# Tuning an antibody against a starfish SRCR domain

The surface this antibody covers is mostly loops: an acidic patch under the light chain, and a stretch with neighboring cysteines under the heavy chain. It belongs to a scavenger receptor cysteine-rich (SRCR) domain from the starfish Patiria pectinifera.

Target: LRLAGGRTPLEGRVEVFHDGQWGTVCDDGWDLLDAKVVCTQLGNYEALSAKCCANFGQGTGPILIDGLACNGNEDLIEDCRHEGWGSHNCQHYEDAGVVCT

Starting antibody Fv: VH: EVQLVESGGALVQPGRSLRLSCAASGFTFDDEVMHWVRQAPGKGLEWVSGINAAGDPIGYADSVKGRFTISRDNAKNSLYLQVNSLRAEDTALYYCVKSSKPDSTYENGYLVFAYWGQGTLVTVSS VL: DIVMTQFPLSLPVTPGEPASISCRSSQSLLNRKGRNKLDWYLQKPGQSPQLLIYLASFRLSGVPDRFSGSGSGTDFTLKISRVEAEDVGVYYCMQSQELFTFGQGTRLEIK

A model of the two together, with the target as the first chain:
Amino acid sequence: LRLAGGRTPLEGRVEVFHDGQWGTVCDDGWDLLDAKVVCTQLGNYEALSAKCCANFGQGTGPILIDGLACNGNEDLIEDCRHEGWGSHNCQHYEDAGVVCT
Amino acid sequence: EVQLVESGGALVQPGRSLRLSCAASGFTFDDEVMHWVRQAPGKGLEWVSGINAAGDPIGYADSVKGRFTISRDNAKNSLYLQVNSLRAEDTALYYCVKSSKPDSTYENGYLVFAYWGQGTLVTVSS
Amino acid sequence: DIVMTQFPLSLPVTPGEPASISCRSSQSLLNRKGRNKLDWYLQKPGQSPQLLIYLASFRLSGVPDRFSGSGSGTDFTLKISRVEAEDVGVYYCMQSQELFTFGQGTRLEIK
């Protein structure tokens, strides 16, 4: 897990590493509970904002996660329910981002 | 207070080009998704293009692909639309639009067309 | 591409009477979490459009409760329980499932 394209290390496009590739998360249904898991996983940070629409720029790798449905208590983003790795109907203008604090 | 002021609309001949501008104030411009929406006289609304905070175009309506280019200058709090190879059907009032989340719900990532300027008129006529 | 169709295109109403405006999409507007990416806007005469309803059924803060939205998937309805003179204008639905597309608009007029 990493954040890319932000002005600080605590904000950016959410990228996950899966099967040897960095990829992005689609913003479909993206919410603050999803952002909470990301920020916690990065270093126990608080989630300030969930960003849609490639707010921090479009990624170039595969879109790996769509329909992420975290309850907010998961330790890792991959522990949250989703549509299956690489299963999506998205484009990179829909890449999800976060602002952690 | 959010303010969006469009400019650059003019009367031009077919095949010519214009650059439309939108001066933004009252919010942190470089954090926001922006759009152009147009309305031909007496007609409905048509989304033209959008651009994310990082300056990447979200996309273009099929009617303008290859002819129009959206851009922004975050240092100048300005949104632009370069409109090339203008046709009679491009005659419209062009609105600058700022997206925002509609309220403070779980769906913080959902954006609506919250703020609209007054528009700048482009007329394409022989 | 998603096509948005509104009907009626013109809706004359008597003040105090209900009004109903329909919007149909060529494809489902449900997102992965069961929300419909469909918003309703009103353009009053001489003004820029303003948001009324988002995600098909959520009323924006400050919008009167006589406005309500319903529907799911491909068929959506905006209802006004008692039309007032200030409700005159053109109503647009807009999908945001795949880029953005407005319906043709419904002109609500006082008859």

Every structure and outcome here is computed, not measured. Antibody residues carry H: or L: for heavy or light chain and are numbered sequentially along each; unprefixed residues are the target's. Each round is compared with the working design, the best so far.

## Round 1

H:A53S with H:Y106P scores below the starting design. In CDR-H2, serine turns a glancing contact with N55 into hydrogen bonds. In CDR-H3, proline gives up tyrosine's packing on L33, while H:E107 settles against G29. The lost packing may outweigh the gains, but the swaps arrive together.

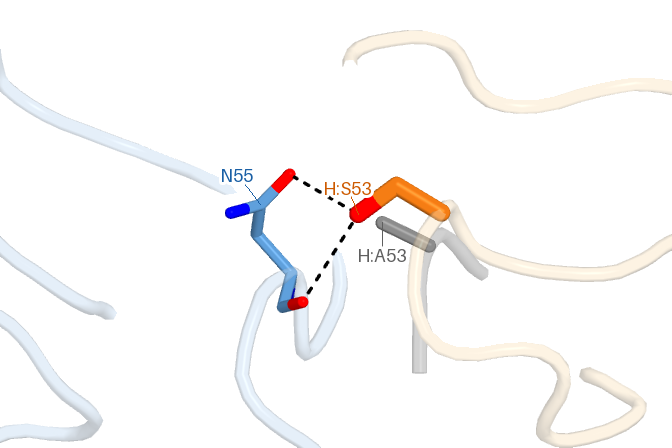
H:A53S beside N55, with the old side chain gray, the new one orange and the target blue. Throughout, dashed lines are the polar contacts of just the one model drawn; some don't hold up in repeat predictions, and the text doesn't count them.

## Round 2

H:D31N scores far below the start. This CDR-H1 aspartate only grazes R7, K51 and N55, yet the variant has no reliable pose. Negative charge near two basic residues may help, though such faint contacts explain little.

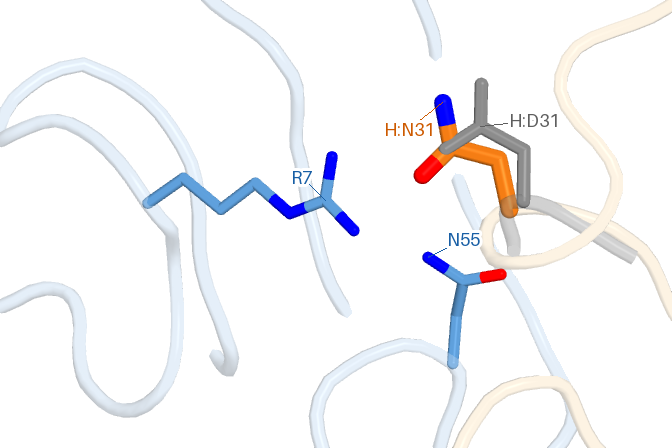
H:D31N near R7 and N55.

## Round 3

Together, H:A53T and L:R32L score far below the start, and no convincing complex emerges. The CDR-L1 arginine contacts D28 and G67 and forms salt bridges with D66 and E83, which leucine cannot do. That is a plausible cost, but the bulkier threonine near N55 could also contribute.

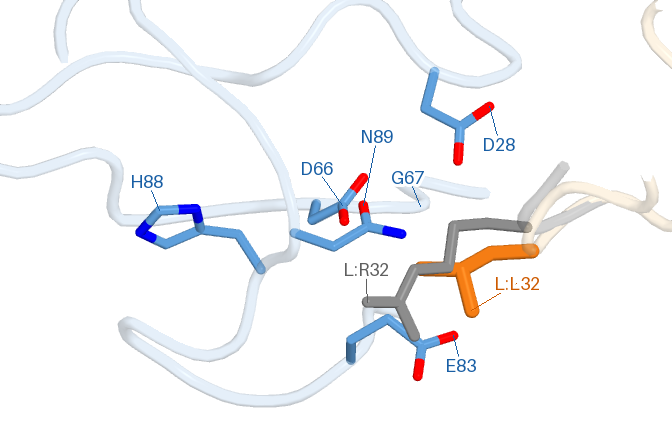
L:R32L overlaid on the earlier pose, with D28, D66 and E83.

## Round 4

H:N52R scores far below the working design. The compact CDR-H2 asparagine rests on A54 and hydrogen-bonds to its backbone. With arginine the placement becomes uncertain, perhaps because a long side chain cannot fit so close to the target.

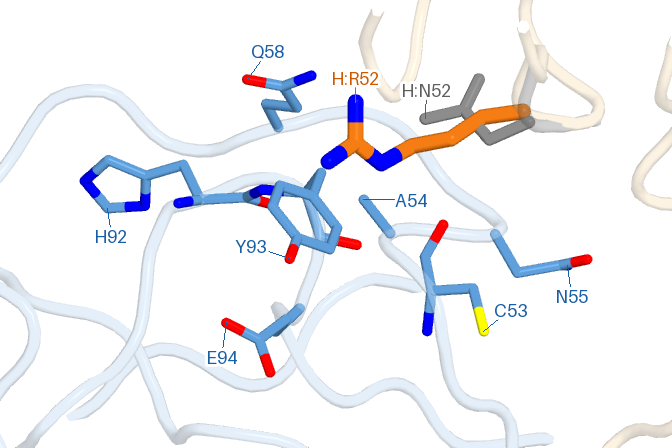
H:N52R overlaid on the earlier pose, near A54, N55 and Q58.

## Round 5

The pair H:D31Y and L:R32H scores below the start. Tyrosine gains packing on R7 and a hydrogen bond to E11. Histidine still reaches D28 and G67 but loses the salt bridges to D66 and E83. Shorter and mostly neutral, it probably suits this acidic patch less well, though neither swap is isolated.

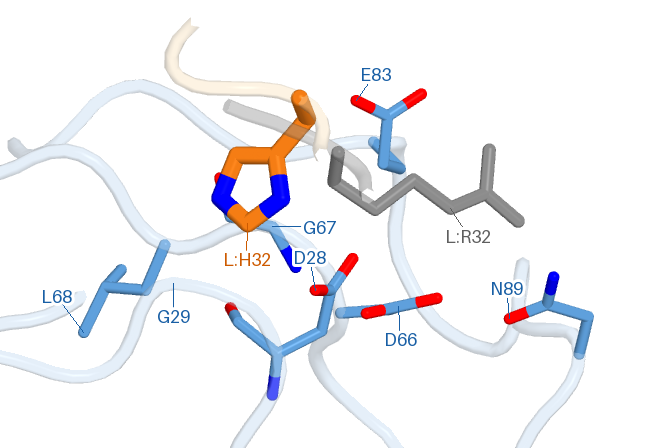
L:R32H among D28, D66, G67 and E83.

## Round 6

H:D31N returns with H:Y106S and scores below the start. Asparagine merely brushes N55, and serine loses the packing on L33. The contacts do not explain why this pair fares less badly than H:D31N alone.

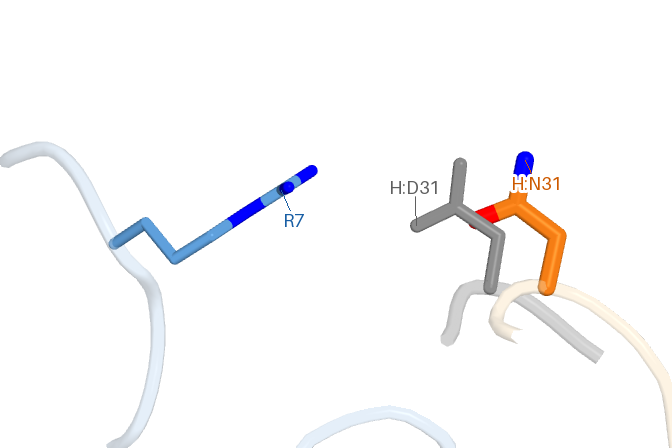
H:D31N near R7.

## Round 7

Combining H:D30E, H:P57D and H:E107Y scores far below the working design, with no dependable pose. H:D30 had a salt bridge to R7, while H:P57 and H:E107 only skimmed Q58 and G29. Longer reach, a looser backbone or added bulk could each be responsible.

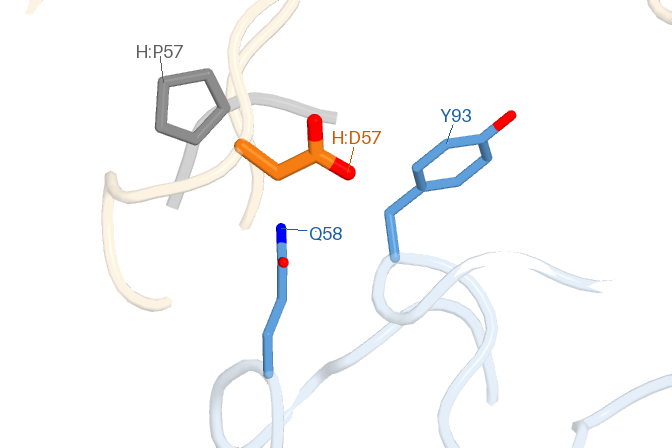
H:P57D near Q58 and Y93.

## Round 8

H:A53S alone scores far below the start. Alanine lightly touches N55, and serine now yields no trustworthy pose. The hydrogen bonds of round 1 look unreliable, and the contacts leave this large drop unexplained.

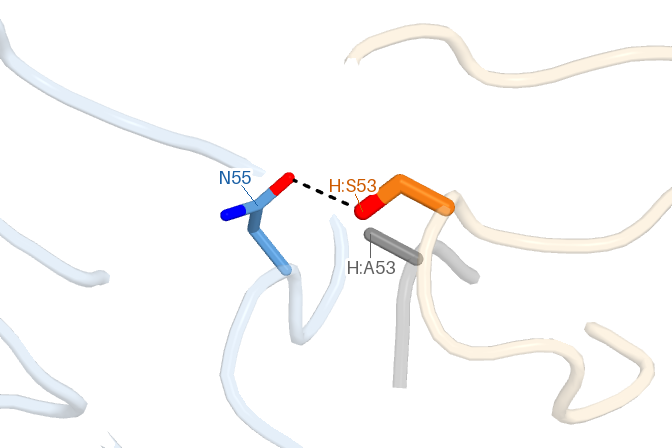
H:A53S next to N55.

## Round 9

H:D56E scores above the start and becomes the working design. Glutamate keeps aspartate's packing on Q58 and the hydrogen bond to its backbone, and the extra methylene lets it lie against G57 too.

Salt bridges also form from H:D31 to K51 and from L:K37 to E94. Meanwhile, L:K33 loses its bridges to D31 and D34, and L:R32 its backbone hydrogen bond to D28. The benefit may therefore reflect a wider resettling of the interface.

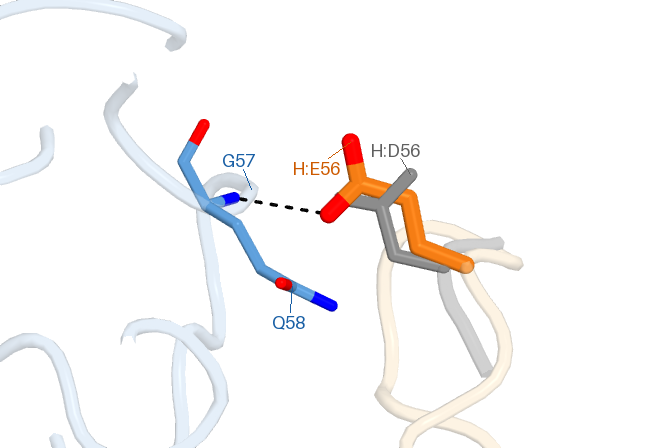
H:D56E beside G57 and Q58.

## Round 10

H:N52F plus H:P57S scores far below the new working design, leaving the pose in doubt. Phenylalanine cannot supply asparagine's hydrogen bond to A54. Serine replaces a proline whose backbone now bonds to Q58. Either could unsettle CDR-H2.

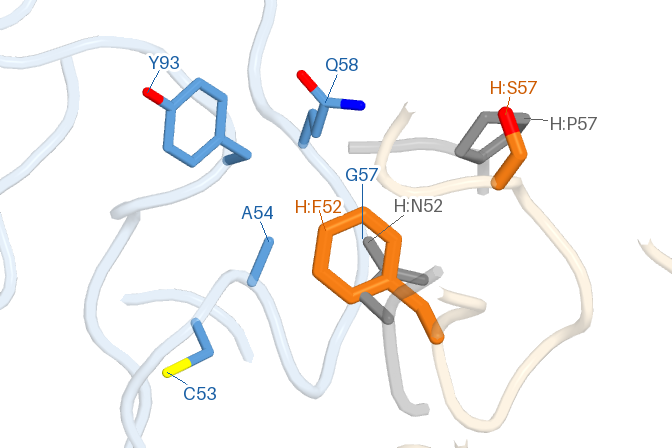
H:N52F and H:P57S near A54, G57 and Q58.

## Round 11

With H:P57R and H:G109L, the antibody scores far below the working design and finds no clear placement. Both original residues bond through their backbones, proline to Q58 and the CDR-H3 glycine to W30. Large side chains may disturb these close approaches.

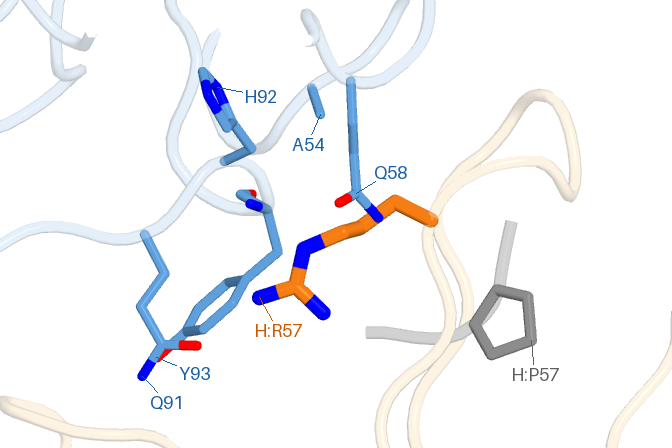
H:P57R overlaid on the earlier pose, near Q58, H92 and Y93.

## Round 12

The trio H:E56D, H:I58T and L:L30T scores far below the working design. Aspartate holds Q58 but loses G57, and H:T58 still meets Y93, with a smaller, more polar side chain. L:T30 drops a faint contact with N89, and H:A53 stops packing on N55. Undoing round 9 probably accounts for part of the loss.

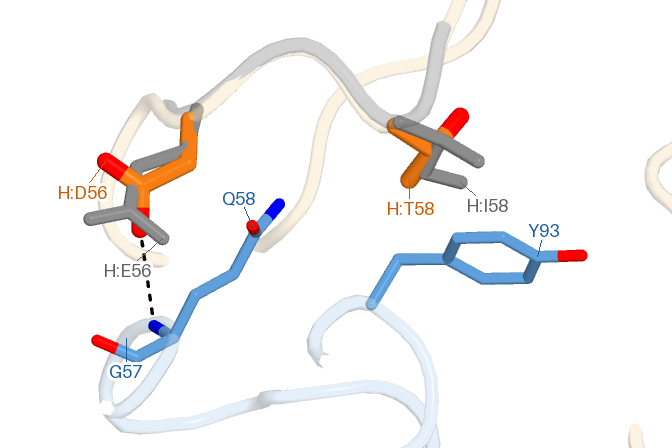
H:E56D and H:I58T with G57, Q58 and Y93.

## Round 13

H:D31P scores far below the working design. The salt bridge to K51 disappears, leaving proline just brushing N55. Besides removing charge, proline restricts the backbone and may distort CDR-H1.

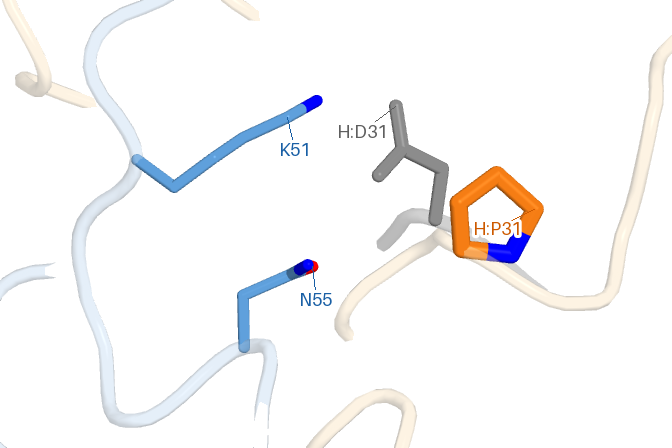
H:D31P near K51 and N55.

## Round 14

On its own, H:P57Q scores far below the working design, without a credible pose. Every variant lacking this proline has gone the same way, suggesting that its ring shapes the loop for the backbone bond to Q58.

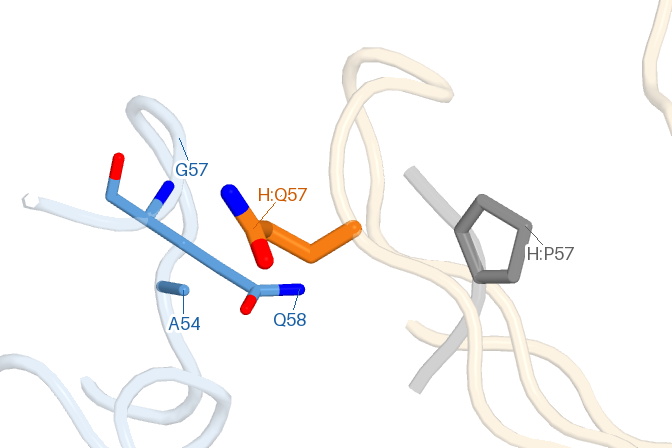
H:P57Q overlaid on the earlier pose, near A54, G57 and Q58.

## Round 15

L:L99R scores below the working design. Like leucine, arginine in CDR-L3 packs on Y93 and bonds to it through the backbone. The unchanged contacts offer no explanation, although a neutral, greasy neighbor may suit the ring better.

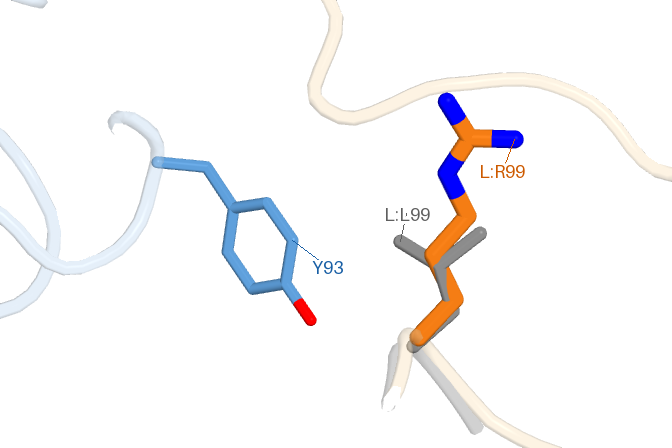
L:L99R against Y93.

## Round 16

H:N108L, H:G109A and L:K33R together score above the working design, and all are carried forward. Leucine trades a marginal contact with W30 for packing on G29. Alanine retains glycine's backbone bond to W30 and now nestles against W30, A50, K51 and C52, apparently filling a small space. H:E107 gains a backbone bond with L32.

Arginine keeps lysine's hydrogen bonds to the G29 and L68 backbones and restores the salt bridges to D31 and D34. The gain comes despite losing the H:D31 bridge to K51, the L:R32 bridge to D66 and H:V33's packing on C53.

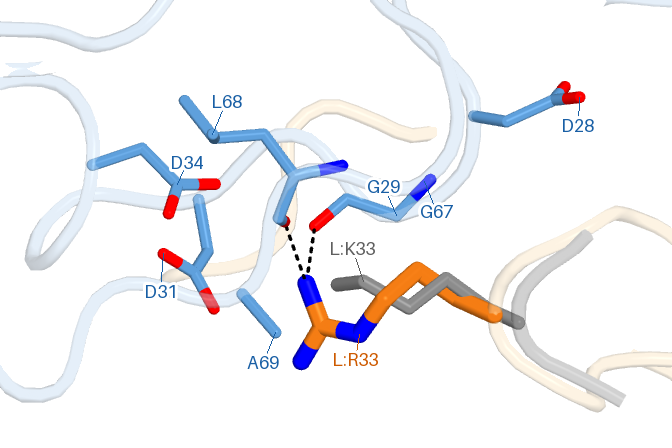
L:K33R with G29, D31, D34 and L68.

## Round 17

H:I58M with L:R35Y scores above that design and replaces it. Methionine packs on Y93 as isoleucine did, perhaps adapting more easily to the ring. Tyrosine covers G29, whereas arginine had no lasting target contact. Glycine leaves room for a flat ring to approach, but the credit cannot be divided.

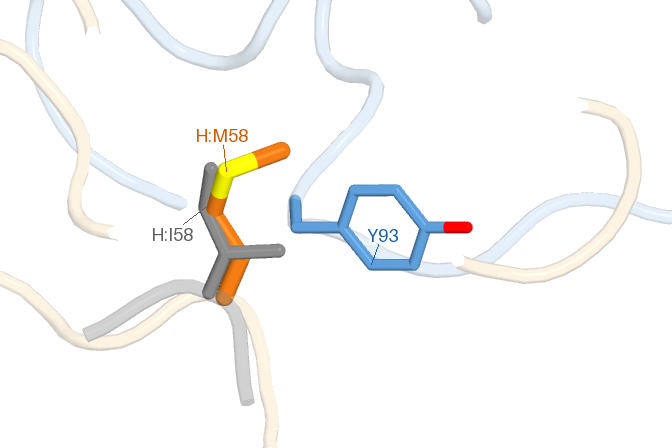
H:I58M against Y93.

## Round 18

L:R33K scores level with the working design, so arginine stays. Lysine makes the same hydrogen bonds and salt bridges and also packs on L68. Either positive side chain seems to serve, which hints that round 16 owed more to its CDR-H3 swaps.

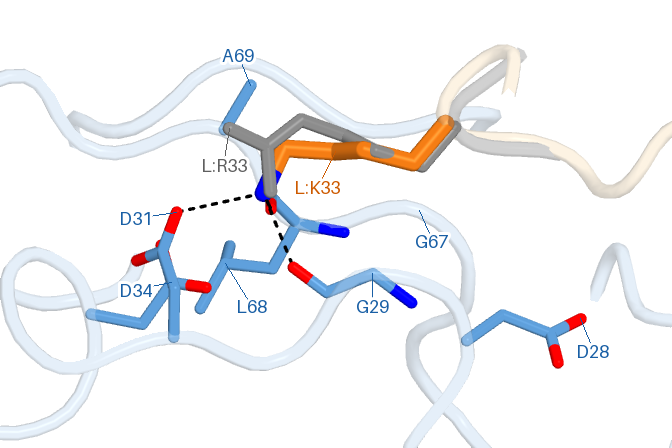
L:R33K with G29, D31, D34 and L68.

## What this target wants

The best design is the one from round 17, carrying H:D56E, H:I58M, H:N108L, H:G109A, L:K33R and L:R35Y. It scores far above the start, with a confidently predicted interface.

Final antibody: VH: EVQLVESGGALVQPGRSLRLSCAASGFTFDDEVMHWVRQAPGKGLEWVSGINAAGEPMGYADSVKGRFTISRDNAKNSLYLQVNSLRAEDTALYYCVKSSKPDSTYELAYLVFAYWGQGTLVTVSS VL: DIVMTQFPLSLPVTPGEPASISCRSSQSLLNRRGYNKLDWYLQKPGQSPQLLIYLASFRLSGVPDRFSGSGSGTDFTLKISRVEAEDVGVYYCMQSQELFTFGQGTRLEIK

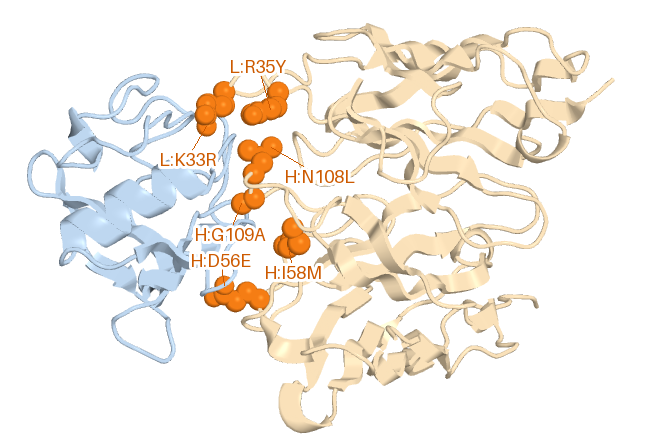
The final complex, with the target pale blue, the antibody pale orange and changed side chains as orange spheres.

The predictions favor positive charge facing the acidic patch: arginine or lysine at L:33 for D31 and D34, L:K37 for D28 and E94, and L:R32 lying against D66 and E83.

Along A54 to Q58, they favor a closely fitted CDR-H2, with compact H:N52 and H:A53, the reach of H:E56 and the rigidity of H:P57. Y93 appears best served by nonpolar neighbors, H:M58 and L:L99.

Around G29, W30 and the cysteines, the favored combination is small H:A109 with larger packing residues at H:108, H:111 and L:35, though none of these was tested alone.

On these predictions, avoid bulk at H:52, serine at H:53, charge at L:99, and replacing H:P57 or H:D31, even though that aspartate makes no firm contact in the final model.